User: The target is a cupin type-2 domain-containing protein from Myxococcota.

Target sequence: MVAPMRRIALTAFPLLALACGGAAPAGWTTPRSVELVGESDRPLAARTIVDEPGVRVLSIRIAPGGRLPEHVIPHPVCITAVAGEGTVLVDGEPHRLDGEHVVLVPTGQPHVVEPAPDQALLLVVHQLRGARGPDAP

Starting minibinder sequence: KDFDYASFEYYSFEHDGEKYFIFVNEDNQVALAFTSDASATADPINGDDNFFVIGKTDDFEEVVARLIYLLEEDYSDDKLVEALRKFIQ

Advisor: The structures and effects discussed here are all model-based predictions, and none has been tested by experiment.

User: Imagine a mutant that differs from the starting binder, our first reference, only by Y11Q. How would its affinity compare?

Advisor: Its predicted affinity is far lower. In the reference, Y11 on the binder's first strand rests against the target's L68, P69 and H71. With glutamine there, no reliable binding pose emerges, which suggests that this target loop needs the broad aromatic surface of tyrosine.

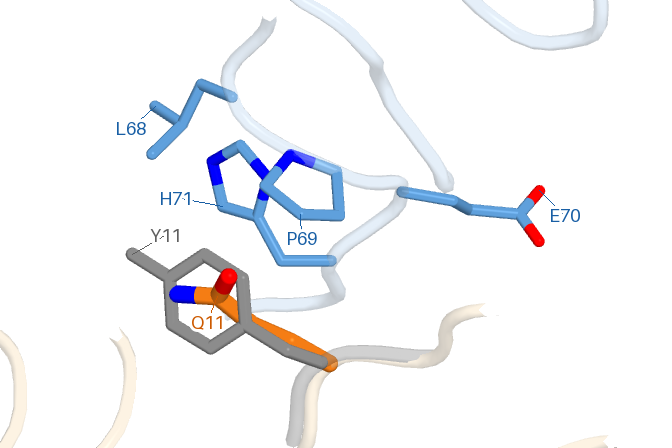
Y11Q is overlaid on the reference pose, with the old side chain gray, the new one orange and target residues L68, P69, E70 and H71 blue. Only one of the repeated predictions is pictured each time, with dashes for its possible hydrogen bonds; the text follows the consensus of the predictions, so the two can differ.

User: Does E61R weaken the interaction with the target?

Advisor: Yes, it is predicted to weaken it greatly. E61, on the binder's first helix, forms a salt bridge with target R56 and lies against target L58. The mutant cannot be placed with confidence, probably because arginine turns an attraction into a repulsion between positive charges.

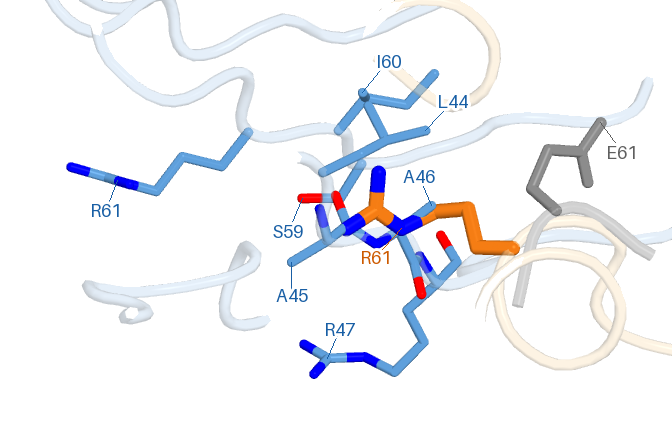
Binder mutation E61R is overlaid on the reference pose beside target L44, A45, A46, R47, S59, I60 and R61.

User: After Y11H+E61D, how well does the binder bind?

Advisor: Much less well than before, according to the prediction, and its pose is uncertain. Histidine offers a smaller, more polar ring to target L68, P69 and H71, while aspartate keeps the charge but has less reach toward target R56. Either mutation, or both, could be responsible.

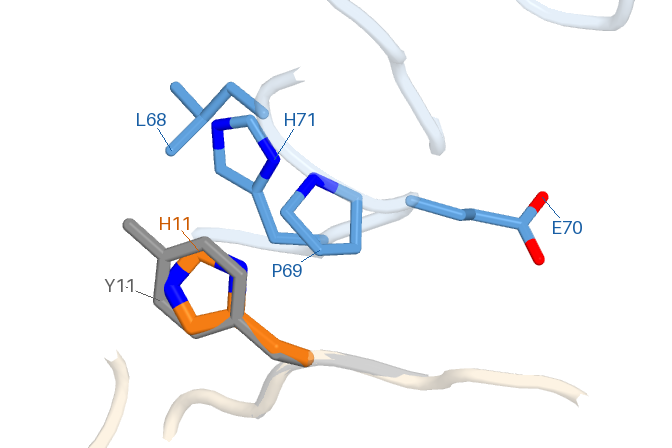
Y11H is overlaid on the reference pose near target L68, P69, E70 and H71.

User: I would like to know how Y11S compares with the reference in affinity.

Advisor: It is predicted to fall far short, with no dependable pose. Serine keeps a hydroxyl but has nothing like the ring that covers target L68, P69 and H71. As with glutamine, the likely problem is lost packing surface.

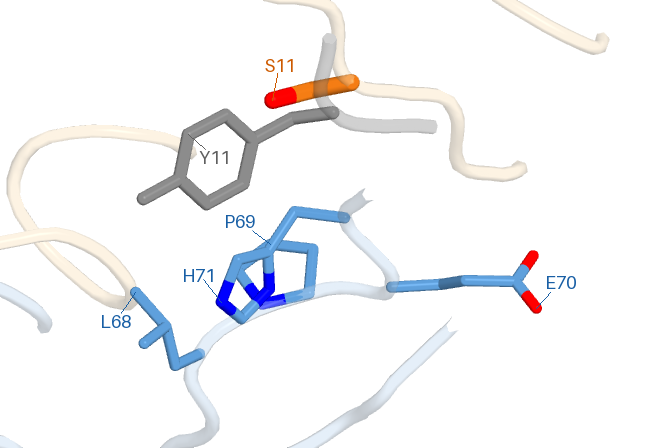
Y11S is superimposed on the reference pose near target L68, P69, E70 and H71.

User: Suppose the only mutation is I68V. How would the affinity compare?

Advisor: The predicted affinity is higher, and this mutant becomes the reference. Isoleucine at this position on the binder's first helix touches target P69, whereas valine meets target P43 and L44. Binder loop residue D59 also gains contact with target T48. Trimming the side chain while keeping it hydrophobic may let the helix settle more favorably.

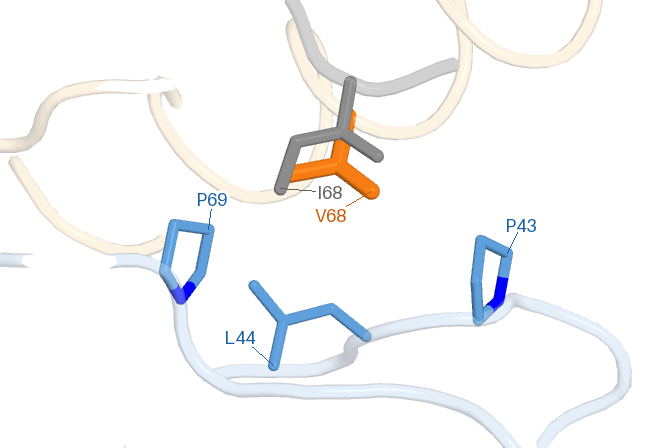
I68V is shown with target P43, L44 and P69.

User: Does E9M+F87M weaken the interaction?

Advisor: No, the modelled interaction is essentially unaffected, and neither mutation is kept. On the binder's first strand, M9 gives up the salt bridge from E9 to target R56 but still touches target I73. Position 87, on the binder's second helix, makes no consistent target contact with either side chain.

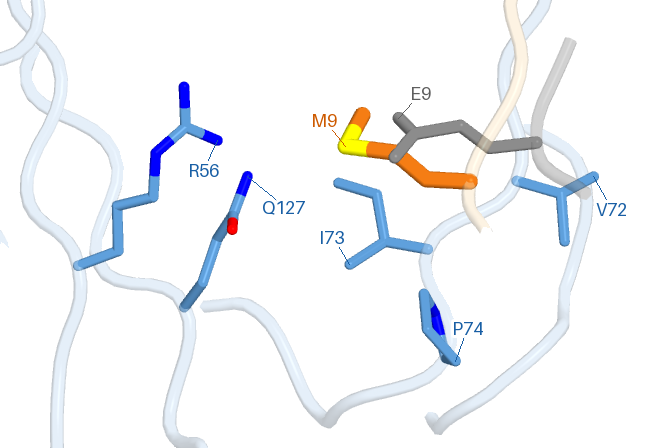
E9M is shown with target R56, V72, I73, P74 and Q127.

User: How well does the binder bind after E62L?

Advisor: It is expected to bind much less well. E62, on the binder's first helix, only grazes target A46, yet the leucine mutant has no reliable pose. That faint contact does not explain so large a loss.

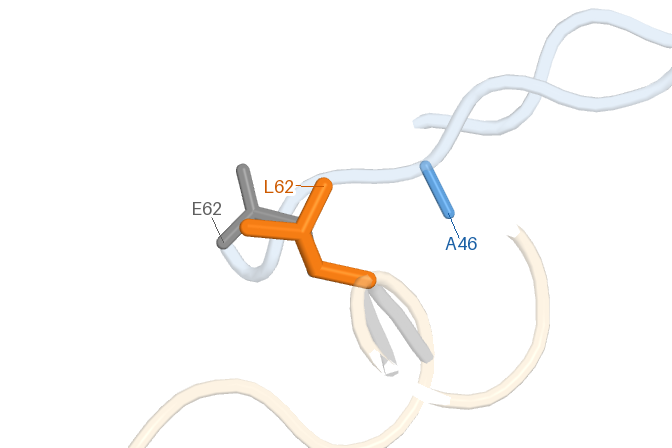
E62L is overlaid on the reference pose next to target A46.

User: How does Y69D compare with the reference in affinity?

Advisor: It outperforms the reference in the prediction and is carried forward with I68V. Y69, on the binder's first helix, leans against target R42, and aspartate replaces that contact with a salt bridge. The positively charged arginine appears to prefer an acidic partner to an aromatic ring here.

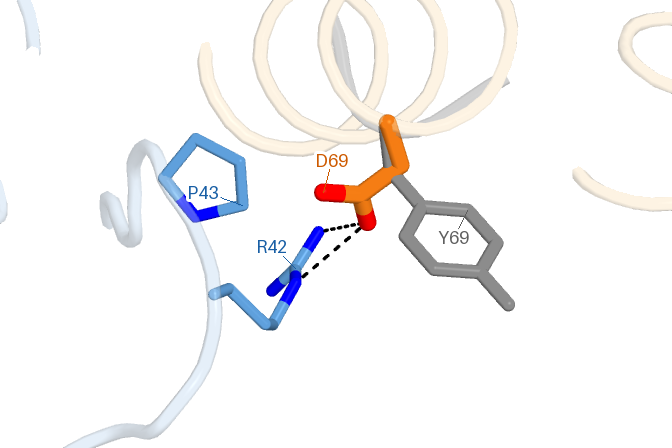
Y69D is shown with target R42 and P43.

User: Imagine adding only E9K to this reference. What happens to the affinity?

Advisor: The computed affinity is far lower. Binder E9 pairs with target R56, whereas lysine brings a positive charge close to that arginine. K9 keeps the contact with target I73, adds one with P74 and hydrogen-bonds to Q127, but the repulsion seems to outweigh these gains.

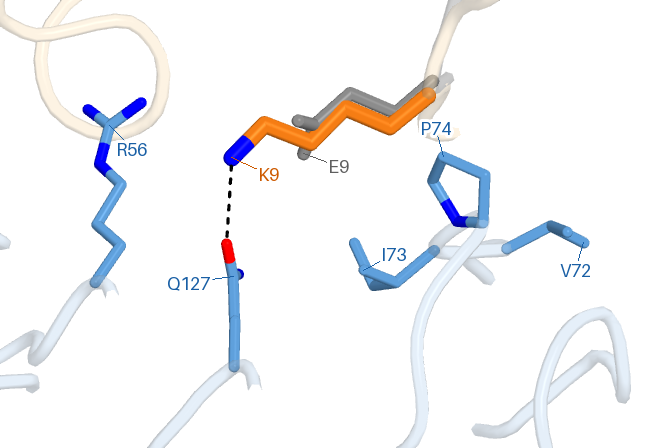
E9K is shown with target R56, V72, I73, P74 and Q127.

User: Does E9M on its own weaken the interaction?

Advisor: No, predicted binding is essentially unchanged, so the reference keeps E9. Methionine loses the salt bridge to target R56 but lies against target P74 as well as I73. The added nonpolar contact may make up for the lost pairing, without the repulsion that lysine brings.

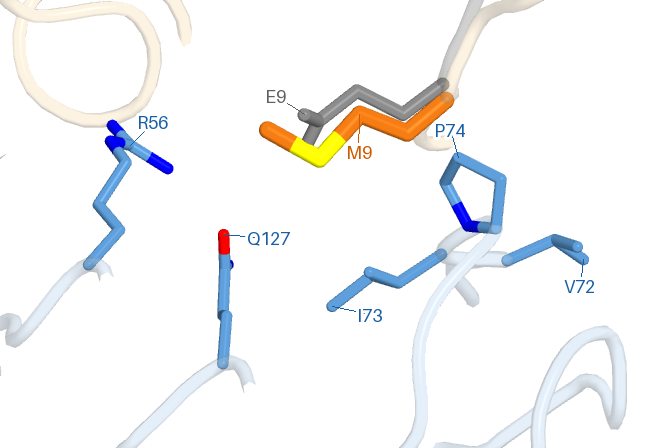
E9M is shown among target R56, V72, I73, P74 and Q127.

User: After Y10M, how well does the binder bind?

Advisor: Much less well, by the prediction. Y10, on the binder's first strand, makes a backbone-to-backbone hydrogen bond with target V72 and also rests against that valine. Methionine preserves the hydrogen bond but loses the packing, which suggests that backbone pairing needs support from the ring.

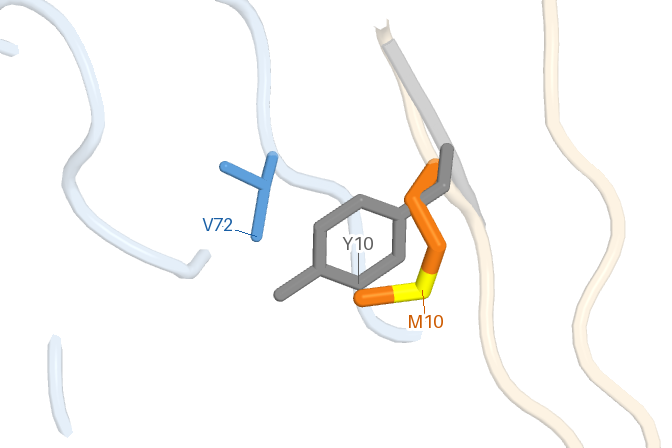
Y10M is shown with target V72.

User: I would like to know how S12K+R66E compares with the reference.

Advisor: Its predicted affinity matches the reference closely, and the pair is not adopted. On the binder's first strand, K12 retains the backbone hydrogen bond to target E70 and trades serine's additional hydrogen bond for a salt bridge and packing with that glutamate. On the first helix, R66 only brushes target R42, while E66 forms a salt bridge with it. New charge pairs may yield little when their partners are already well solvated by water.

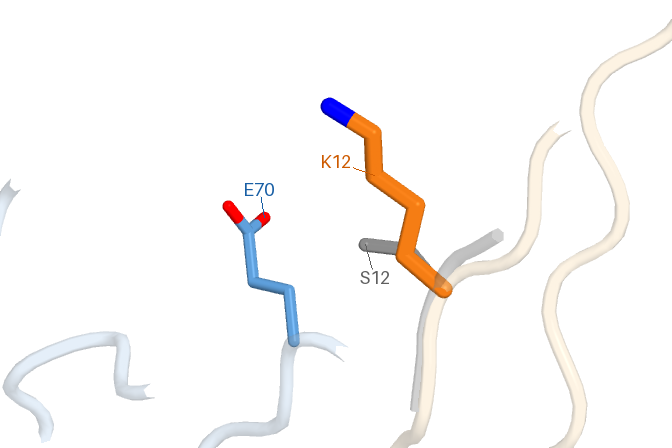
S12K is shown with target E70.

User: Picture a mutant that differs only by A65R. How would its affinity compare?

Advisor: Its predicted affinity is far lower than that of the reference. A65, on the binder's first helix, sits against target L44, and with arginine no convincing pose is found. A long, charged side chain probably cannot fit a hydrophobic spot that suits a methyl group.

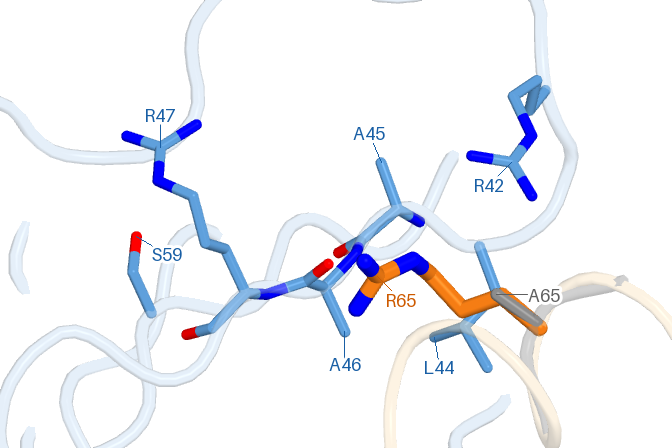
A65R is overlaid on the reference pose near target R42, L44, A45, A46, R47 and S59.

User: Does E62G+E72G weaken the interaction?

Advisor: Yes, the predicted interaction is much weaker, and the pose becomes uncertain. In the reference, binder E62 lightly contacts target R42 and A46, and binder E72 rests on target P43. Glycines remove both acidic side chains and may also destabilize the first helix, which carries them. The share of each mutation is unknown.

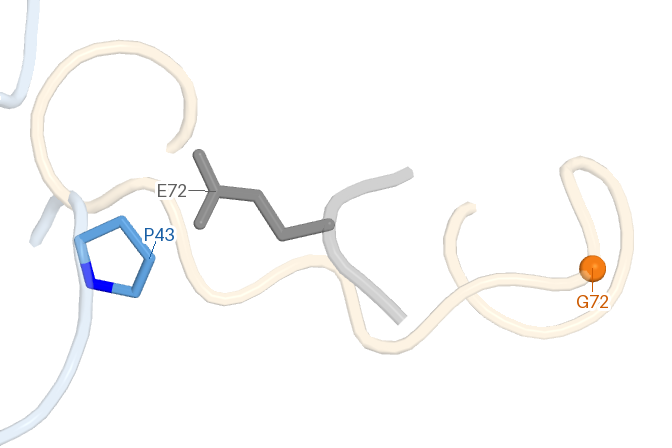
E72G is overlaid on the reference pose beside target P43.

User: How well does the binder bind after F60Y+E61D?

Advisor: It is predicted to bind much less well. On the binder's first helix, F60 scarcely reaches target R56, whereas Y60 lies against it and forms a hydrogen bond. D61 keeps glutamate's contacts with target R56 and L58, and binder E62 gains a salt bridge to target R42. However, binder E9 loses its bridge to R56, and binder Y11 loses contact with target L68 and P69. The helix seems to gain at the strand's expense, though neither mutation can be singled out.

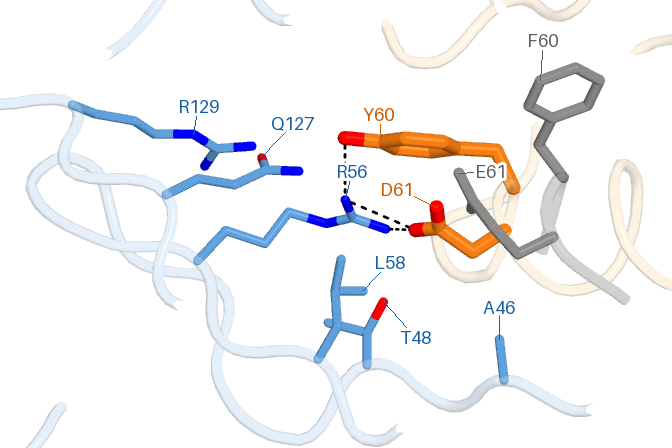
F60Y+E61D is shown with target A46, T48, R56, L58, Q127 and R129.

User: How does S12K+F13I compare with the reference in affinity?

Advisor: It is predicted to outperform the reference, and both mutations are carried forward. Binder K12 keeps the backbone hydrogen bond to target E70 and replaces serine's other hydrogen bond with a salt bridge. Next along the strand, I13 touches target P69, as phenylalanine does. The charge pair may help, and beta-branched isoleucine may favor the strand conformation. S12K brings no gain alongside R66E, which hints at a role for F13I, but that mutation is not isolated.

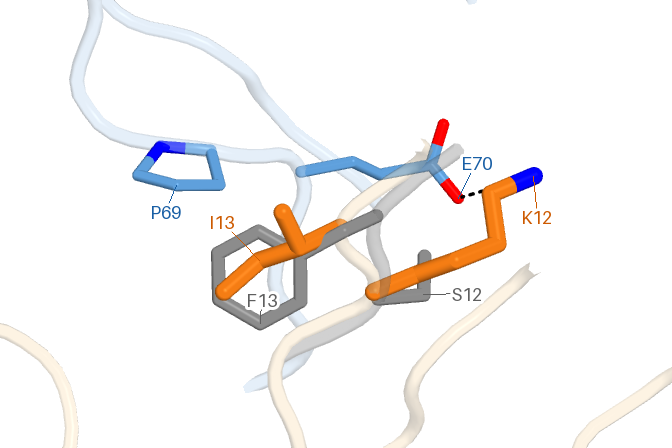
S12K+F13I is shown with target P69 and E70.

User: Imagine this new reference with only E9M added. How would its affinity compare?

Advisor: The predicted affinity is lower, so E9 stays. Methionine again loses the salt bridge to target R56 while touching target I73 and P74. The same exchange is neutral without S12K+F13I, so its cost appears to depend on the surrounding sequence, although the contacts do not show why.

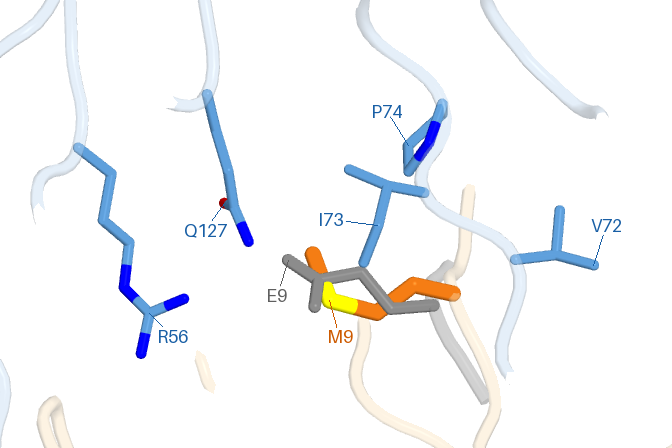
E9M is shown beside target R56, V72, I73, P74 and Q127.

User: Does R66E alone weaken the interaction?

Advisor: No, the computed interaction is essentially unaffected, and the reference keeps R66. Glutamate again turns a glancing contact with target R42 into a salt bridge. Binder D69 already pairs with that arginine, so a second acidic partner may have little to add.

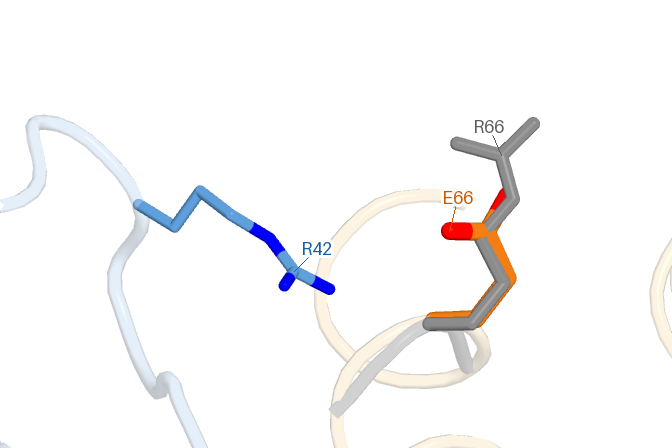
R66E is shown with target R42.

User: After E9M+D16K, how well does the binder bind?

Advisor: Much less well in the prediction, with no trustworthy pose. E9M removes the charge that pairs with target R56, while D16 lies in a binder loop without lasting target contact. E9M alone costs less on this same reference, so D16K appears to add to the damage, for reasons the contacts do not reveal.

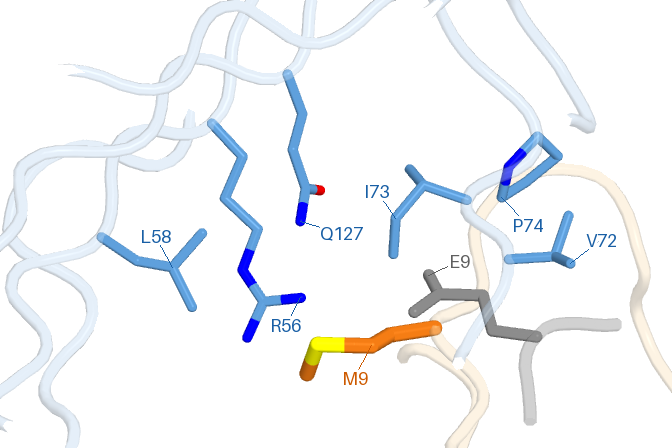
E9M is shown with target R56, L58, V72, I73, P74 and Q127.

User: Which design comes out best overall, and what does this target want from a binder?

Advisor: The best design carries I68V+Y69D+S12K+F13I. It is predicted to bind far better than the starting binder, with a confidently modelled interface.

Final sequence: KDFDYASFEYYKIEHDGEKYFIFVNEDNQVALAFTSDASATADPINGDDNFFVIGKTDDFEEVVARLVDLLEEDYSDDKLVEALRKFIQ

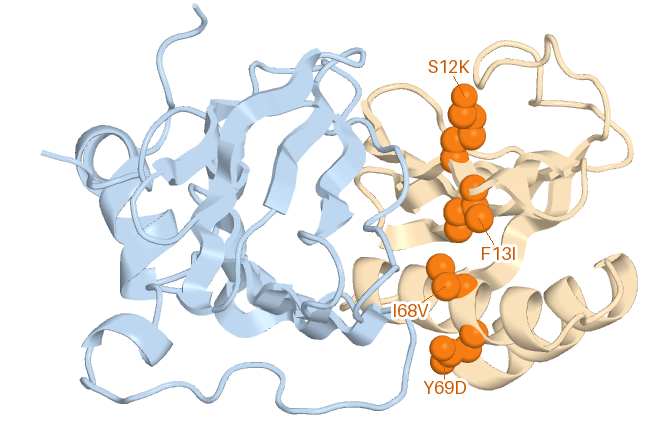
The whole final complex is shown with the target pale blue, the binder pale orange and the side chains that differ from the start as orange spheres.

The predictions favor a binder strand that pairs with the target's backbone, through binder positions 10 and 12 to target V72 and E70. Both tyrosines appear important: Y10 against target V72, and Y11 against target L68, P69 and H71. Binder K12 and I13 are favored as a pair, facing target E70 and P69.

They also favor acidic partners for the target's arginines, with binder E9 and E61 at R56, and binder D69 at R42. Near target L44 and P43, the helix does best with the small hydrophobic residues A65 and V68. Binder E72 also meets P43, and binder D59 contacts target R47 and hydrogen-bonds to target T48.

The predictions argue against positive charge at binder positions 9 and 61, arginine at 65, and giving up either tyrosine ring. Methionine at 9 is tolerated only in some backgrounds. Binder E62 is best retained despite its slight contact, and the double mutants containing E61D, D16K or helix glycines all fare poorly. An extra salt bridge, such as that from binder E66, does not by itself ensure higher predicted affinity.